Antibody substitutions at the surface of FbpA

The target was the Fur-regulated basic protein FbpA from Brevibacillus: MTEQEWSLLARLGYRLEDGKVKHLKLGIVLEVEDFSGFDSLSALEAYAKERLRTHCLLKQKKRNSSE

The starting binder was an antibody Fv: VH: EVQLVESGGGLVQPGGSLRLSCAASGFTLSDYWMNWVRQAPGKGLEWVGEILPKSYGGTTHYAESVKGRFTISRDDSKNSLYLQMNSLKTEDTAVYYCARLRIDPESLKKGLNPSLPWGQGTTVTVSS VL: DIVMTQTPLSLSVTPGQPASISCKSSQSLSIFDDWNELNWVLQKPGQSPQRLIYEASKRDSGVPDRFSGSGSGTDFTLKISRVEAEDVGVYYCMQIYSDVTFGQGTKLEIK

Backbone model:
């Protein structure tokens, strides 16, 4: 990944730690390869954002079905 | 061309049942987050429920107003979405739409169509 | 459920004049920083709804630039700088932060 791509992910709260891409605030752990293969920074941004949104939403729905 | 077509609406008495269908073309339905939305005559839009993409386990979730009475399912072999409506009330009278309201990250990664189509709707009338 | 409250519920506008619609949510719609999960949807007479604005301020493809969205957190606004006859219909704010909910709708008519 390029420096621009890492800067974008960092602004969204992603970090590279122990060879993984982590979002420590939300507890997400992904592979570096999960963020490869995009045609543009805007495509990468859309994916990286939807990853966060979908994670939060699925976690919320899981809690609701347990209640 | 991406298209959603609802069918199965009609007149039914309170307490009755009805099954709506939504045929999808131009995309594989099970890859997408699918929704039912309804609109009572002269009223606004109301979300009814959803079924998640197969990759997220295909689970269903419902608005409180329909929970326990309505069931969403899909048939992958027919590329179709269903809404089973039981214990119908006059308040369920509406045009029912199937729609894509969200895009999931796996669909974005695959380069699948990001559009959010709605069907044309099918009318359900619950009246004694 | 997140309650979405629109004002006004109807507008009657002379062509070429501006229009403004307010939407307030019962909870913040911010996922992260300035990222708000608020859409604006238009239902033209006899048609299915179509999205105009996503993430509070981003225009969907093909949407004229006379439409603009603004706001964050709980307070959002849709503005039409110069209303045209083709803009008639019902406008809904729609949150996708959690289980989807819509505002009551704002009917836009031409005088």
């Amino acid at each position: 990944m390029t420096e621009q791509e890492w800067s974008l992910l960092a602004r969204l709260g992603y970090r590279l730690e122990d060879g993984k891409v982590k979002h420590l605030k939300l507890g997400i752990v992904l592979e570096v390869e999960d963020f490869s293969g995009f045609d543009s920074l805007s495509a990468l941004e859309a994916y990286a954002k939807e990853r966060l949104r979908t994670h939060c939403l699925l976690k919320q729905k899981k809690r609701n079905s347990s209640e | 061309e991406v298209q959603l077509v609802e069918s199965g609406g009609g007149l039914v008495q309170p307490g009755g049942s009805l099954r709506l269908s939504c045929a999808a073309s131009g995309f594989t339905l099970s890859d997408y987050w699918m929704n039912w939305v309804r609109q009572a005559p002269g009223k606004g839009l109301e979300w009814v429920g959803e079924i998640l993409p197969k990759s997220y386990g295909g689970t269903t979730h419902y608005a409180e107003s329909v929970k326990g009475r309505f069931t969403i399912s899909r048939d992958d072999s027919k590329n179709s979405l269903y809404l089973q409506m039981n214990s119908l009330k006059t308040e369920d009278t509406a045009v029912y739409y199937c729609a894509r309201l969200r895009i999931d990250p796996e669909s974005l990664k695959k380069g699948l169509n990001p559009s959010l189509p709605w069907g044309q709707g099918t009318t359900v009338t619950v009246s004694s | 459920d997140i309650v979405m409250t629109q004002t006004p519920l109807s507008l009657s506008v002379t062509p070429g004049q501006p229009a403004s619609i307010s939407c307030k949510s019962s909870q913040s719609l911010s996922i992260f920083d300035d990222w708000n999960e608020l859409n604006w949807v238009l239902q033209k007479p006899g048609q299915s709804p179509q999205r105009l604005i996503y993430e509070a301020s981003k225009r969907d493809s093909g949407v004229p630039d006379r439409f603009s969205g603004s706001g964050s957190g709980t307070d959002f606004t849709l503005k039409i700088s110069r209303v045209e006859a083709e803009d008639v219909g019902v406008y809904y704010c729609m949150q996708i932060y959690s289980d989807v909910t819509f505002g009551q709708g704002t009917k836009l008519e031409i005088k």

The site was mostly helical, centred on target A46 to K61, where charged K49, E50, R53 and K61 lay among Y47, L57 and L58. The heavy-chain CDR-H3 loop covered target Y47 and reached toward D34, while the light chain met K49 and R53. Residues are numbered sequentially along each chain. All structures and outcomes here were computed, and none was measured.

The first candidate combined heavy-chain Y56->L with light-chain I96->L and S98->K. If these were introduced, the prediction ran, binding would stay about the same. In CDR-H2, leucine kept the tyrosine's contact with target T54 but no longer reached L58. In CDR-L3, the new lysine rested against target Q60, while position 96 remained marginal. Heavy-chain I103 also lost its backbone hydrogen bond to target R53. Gains and losses may have cancelled, and the starting design remained the current lead.

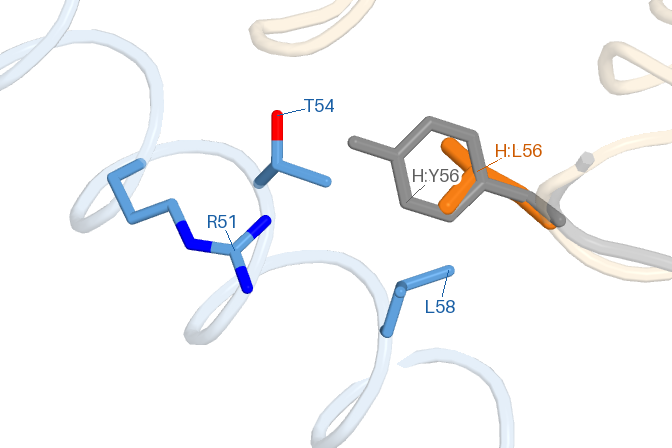
Heavy-chain Y56->L is shown near target R51, T54 and L58, with the old side chain gray, the new one orange and target residues blue. Throughout, dashed lines are the polar contacts of just the one model drawn; the text goes by what most predictions agree on, which may be fewer bonds.

Heavy-chain W33->F and L108->W came next, and predicted affinity was essentially flat. The smaller ring at position 33 in CDR-H1 held target L57 but gave up K61, which heavy-chain L52 now touched. The tryptophan in CDR-H3 added target Y47 to the leucine's contacts with A46 and E50. There appeared to be room for a large ring here, but the pair brought no advantage and was not kept.

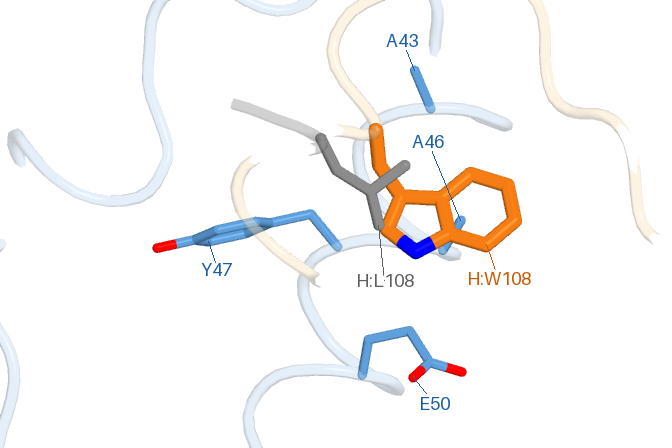
Heavy-chain L108->W is shown with target A43, A46, Y47 and E50.

Modeling suggested that, upon heavy-chain E50->L, R102->D and P105->V, the binder lost much of its affinity. In the current lead, heavy-chain E50 formed a salt bridge from the framework to target K61. In CDR-H3, R102 lay against target L57, and P105 nestled among target Y47, E50, R51 and T54. The candidate could not be placed reliably, so its contacts were unknown. Leucine cannot form a salt bridge and valine lacks proline's backbone constraint, but any of the three substitutions could have been responsible.

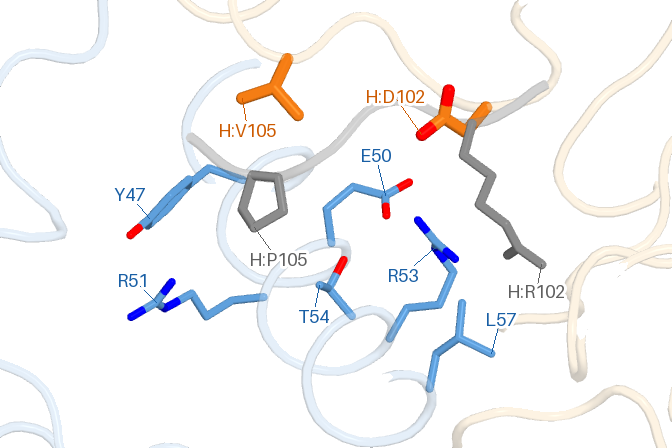
Heavy-chain P105->V and R102->D are laid onto the earlier design's pose, beside target Y47, E50, R51, R53, T54 and L57.

Next to the current lead, the candidate with heavy-chain W33->M and P105->Q was predicted to bind far worse. It too lacked a trustworthy pose. Flexible side chains had replaced both the tryptophan on target L57 and K61 and the compact proline against the helix. Proline replacement was shared with the previous candidate, which suggested, without proving, that its fit or its shaping of the loop mattered.

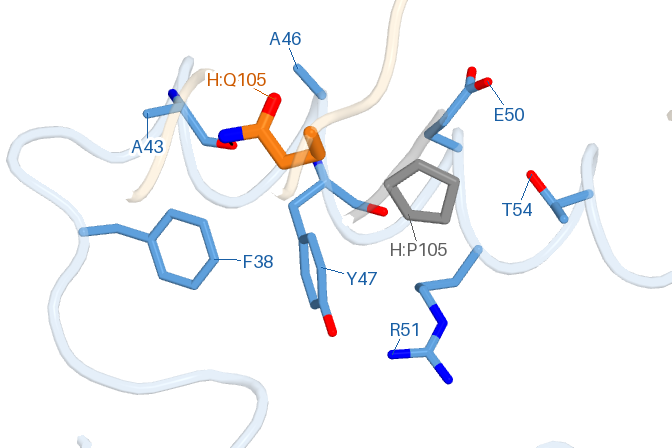
Heavy-chain P105->Q is shown with target residues including Y47, E50, R51 and T54.

Given light-chain F32->I and S98->G, the model expected improved binding. In CDR-L1, phenylalanine had packed against target L12, whereas isoleucine reached both L12 and L26. A branched aliphatic side chain may have fitted these two leucines better than a flat ring. Position 98 only grazed target L57 and Q60 before and after, although glycine could have eased the CDR-L3 backbone. Both substitutions were carried forward into the current lead.

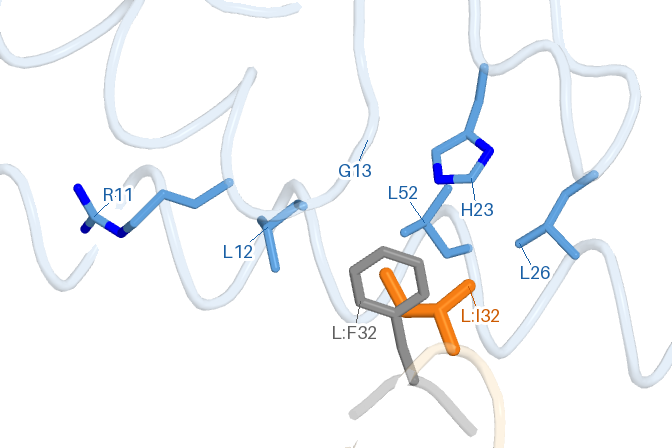
Light-chain F32->I is shown with target residues including L12, H23, L26 and L52.

After heavy-chain I103->L, D104->T and K109->R, all in CDR-H3, predicted binding improved greatly. Arginine kept the lysine's packing on target D34, F38 and Y47. It lacked the salt bridge to D34 but hydrogen-bonded to the backbone of S36 as well as D34, as suits a guanidinium group with several donors. Positions 103 and 104 now only brushed target E50, and removing the aspartate may have relieved repulsion from that glutamate.

Elsewhere, heavy-chain L108 gained contact with target Y47 and light-chain E55 gained a salt bridge to target R53, while heavy-chain E106 lost its bridge to target R51. No single substitution could be credited, and all three entered the current lead.

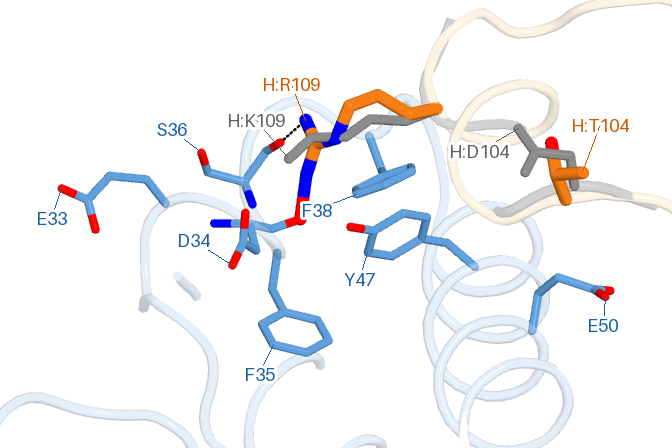
Heavy-chain K109->R and D104->T are shown with target residues including D34, S36, F38, Y47 and E50.

If heavy-chain L103->I and R109->T were introduced with light-chain D99->E, binding was expected to weaken sharply. Threonine still touched target Y47 but lost the packing on D34 and F38 and both backbone hydrogen bonds. Isoleucine packed against target E50, and the light-chain glutamate preserved the salt bridge to target K61. The shortened reach at position 109 was therefore the likeliest cause.

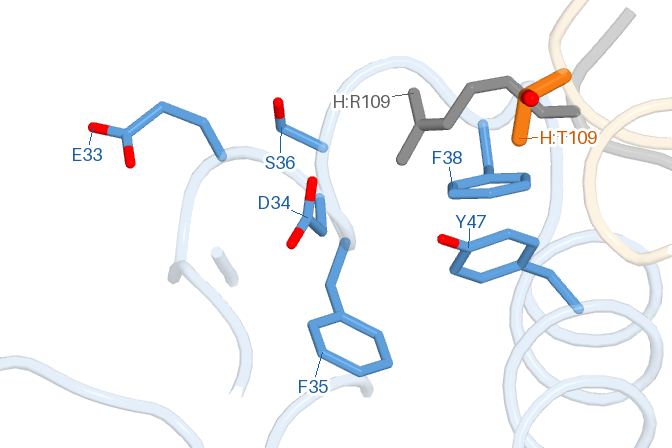
Heavy-chain R109->T is shown with target E33 through S36, F38 and Y47.

For heavy-chain P105->L with light-chain E55->Q, computed affinity was far down. Leucine retained most of the proline's contacts but lost target T54. In CDR-L2, glutamate had bridged to target K49 and R53, whereas the similarly sized but neutral glutamine found no stable partner. Light-chain I32 also left target L12. Lost charge pairing and a disturbed CDR-H3 were both plausible explanations.

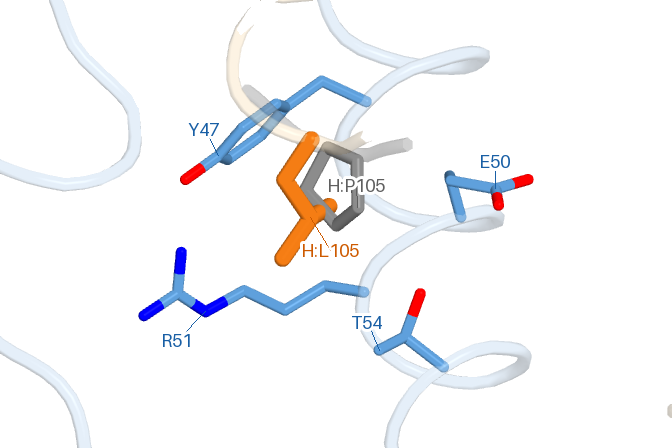
Heavy-chain P105->L is shown with target Y47, E50, R51 and T54.

Modeling suggested that, upon heavy-chain L52->D and light-chain W35->L, the binder roughly retained its affinity. The CDR-L1 tryptophan had covered target K49, L52 and R53, and leucine kept only K49, though light-chain I31 and I32 took up contact with target L52. In CDR-H2, aspartate exchanged a glancing contact with target L58 for a salt bridge to K61. These gains perhaps offset the missing ring, and the current lead stood.

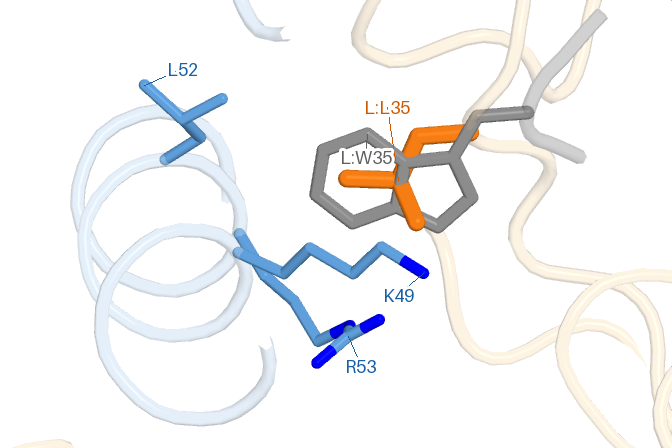
Light-chain W35->L is shown with target K49, L52 and R53.

Next to the current lead, the candidate with heavy-chain W33->F and R109->K and light-chain E37->Q was predicted to bind about equally well. Phenylalanine kept target L57 and L58 and added T54. Lysine still lay against target F38 and Y47, and bonded to the backbone of E33 and D34 instead of D34 and S36. In CDR-L1, glutamine replaced a salt bridge to target R53 with a hydrogen bond. Each substitute seemed to do a similar job, so arginine alone probably did not explain the earlier large gain. None was carried forward.

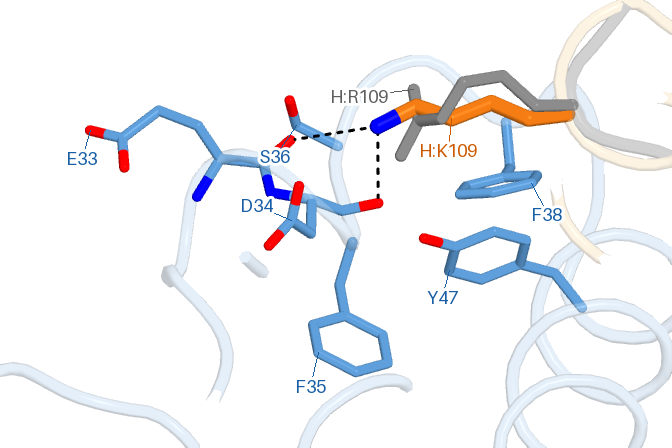
Heavy-chain R109->K is shown with target E33 through S36, F38 and Y47.

Given heavy-chain R102->M and L103->I, the model expected greatly diminished binding. Methionine lay against target R53 where arginine had lain against L57, and isoleucine pressed more closely on target E50. Light-chain E37 and E55 both lost their salt bridges to R53. The substitutions may thus have acted indirectly, unsettling a target residue that the other chain was holding.

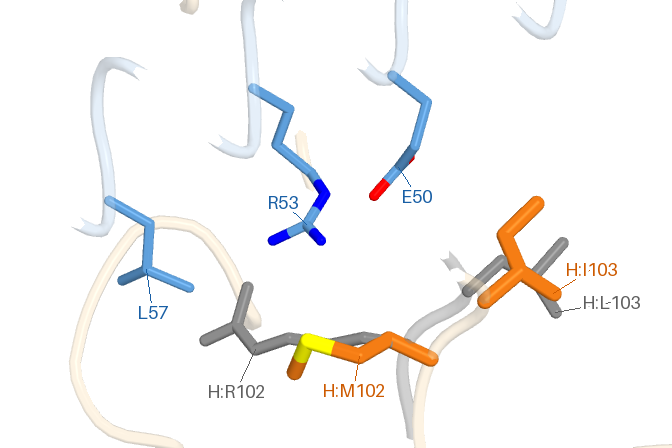
Heavy-chain R102->M and L103->I are shown with target E50, R53 and L57.

After heavy-chain R102->E and T104->S, modelled binding deteriorated severely. Glutamate left target L57 and formed a salt bridge to R53, while serine, like threonine, only skimmed target E50. Light-chain E37 lost its own bridge to R53, and heavy-chain W33 moved from target L58 to K61. The new charge pair may simply have competed with an existing one while costing packing.

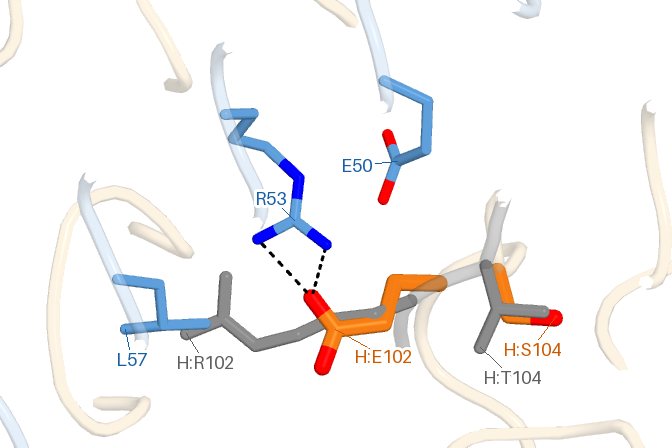
Heavy-chain R102->E and T104->S are shown with target E50, R53 and L57.

If heavy-chain L103->Y and T104->Y were introduced with light-chain E37->Q, binding was predicted to weaken. Both tyrosines made only glancing contacts around target E50 and T54, while heavy-chain L108 lost its packing on target Y47 and heavy-chain R109 its packing on target D34. Glutamine again hydrogen-bonded to target R53. Since it had already appeared in a candidate that matched the current lead, the bulky rings in CDR-H3 were the stronger suspects.

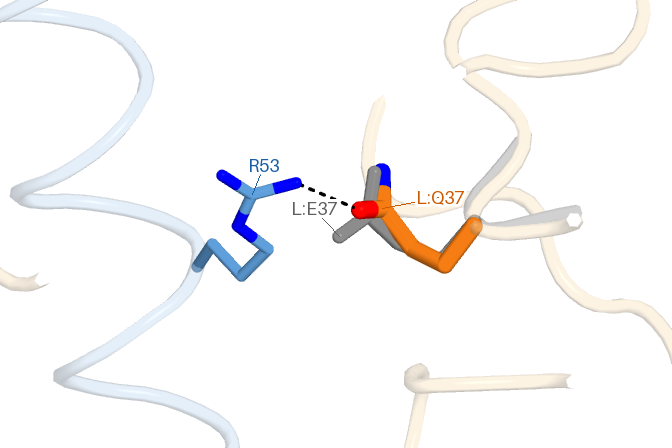
Light-chain E37->Q is shown with target R53.

For heavy-chain L103->D with light-chain E55->K, the affinity prediction was steeply down. Reversing the charge at position 55 removed the salt bridges to target K49 and R53, leaving only a faint contact with target E50. The aspartate also sat at the edge of target E50, as leucine had. Both substitutions could have brought like charges together, and their effects could not be separated.

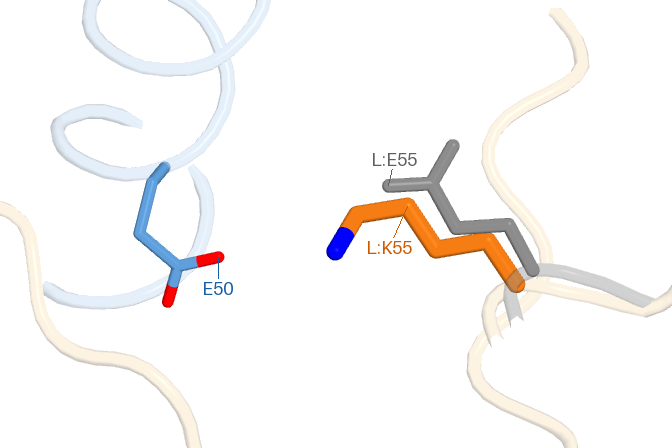
Light-chain E55->K is shown near target E50, with the old binder laid onto the new pose.

Modeling suggested that, upon heavy-chain R109->S and light-chain D33->N and E55->R, the binder lost a great deal of affinity. Serine made none of the arginine's contacts around target D34, and the new light-chain arginine held neither target K49 nor R53. Light-chain position 33 had no lasting contact in either form. The pose shifted, and target R53 also lost its packing with light-chain W35 and its bridge to light-chain E37. Two separate anchors had probably been released together.

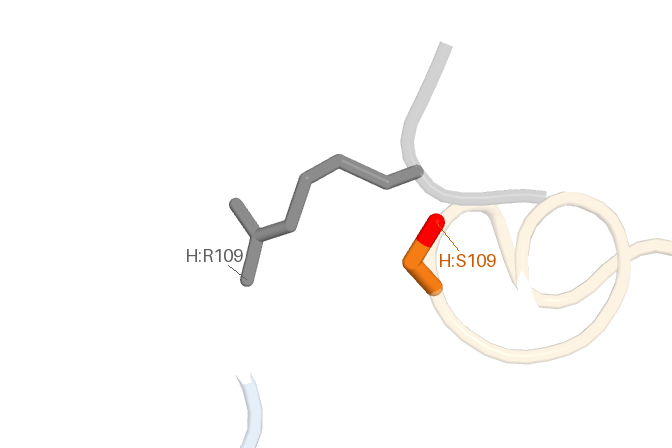
Heavy-chain R109->S is shown with the old binder laid onto the new pose and no target residue near enough to draw.

The best design overall carried light-chain F32->I and S98->G and heavy-chain I103->L, D104->T and K109->R, and was predicted to bind far better than the start: VH: EVQLVESGGGLVQPGGSLRLSCAASGFTLSDYWMNWVRQAPGKGLEWVGEILPKSYGGTTHYAESVKGRFTISRDDSKNSLYLQMNSLKTEDTAVYYCARLRLTPESLRKGLNPSLPWGQGTTVTVSS VL: DIVMTQTPLSLSVTPGQPASISCKSSQSLSIIDDWNELNWVLQKPGQSPQRLIYEASKRDSGVPDRFSGSGSGTDFTLKISRVEAEDVGVYYCMQIYGDVTFGQGTKLEIK

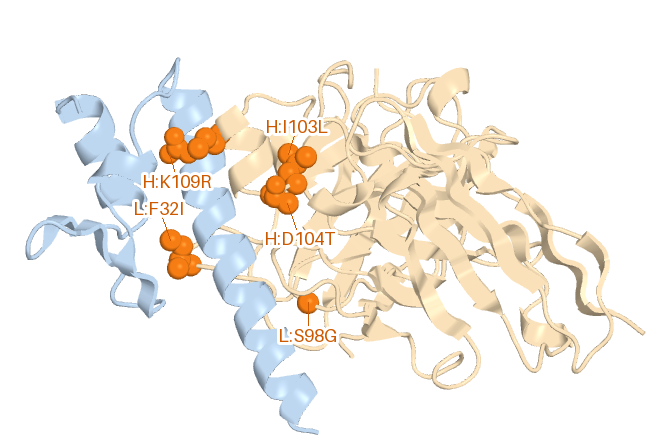
The final complex is shown with the target pale blue, the binder pale orange and side chains that differ from the start as orange spheres.

The predictions favored a long, basic hydrogen-bond donor at heavy-chain 109, arginine or lysine, able to cross target F38 and Y47 and reach the backbone near D34. Along the helix they favored heavy-chain P105 and R102, with leucine and threonine at 103 and 104 and an aromatic ring at 33. The target's basic residues were best met by acids: light-chain E55 for K49 and R53, and heavy-chain E50 and light-chain D99 for K61. Light-chain I32 suited target L12 and L26, while heavy-chain 52, 56 and 108 and light-chain 35 and 37 showed some latitude.

Because substitutions always came in groups, these preferences remained inferences. The predictions argued against short side chains at heavy-chain 109, replacement of heavy-chain P105 or R102, bulky rings or acids at heavy-chain 103 and 104, and a neutral or positive residue at light-chain 55.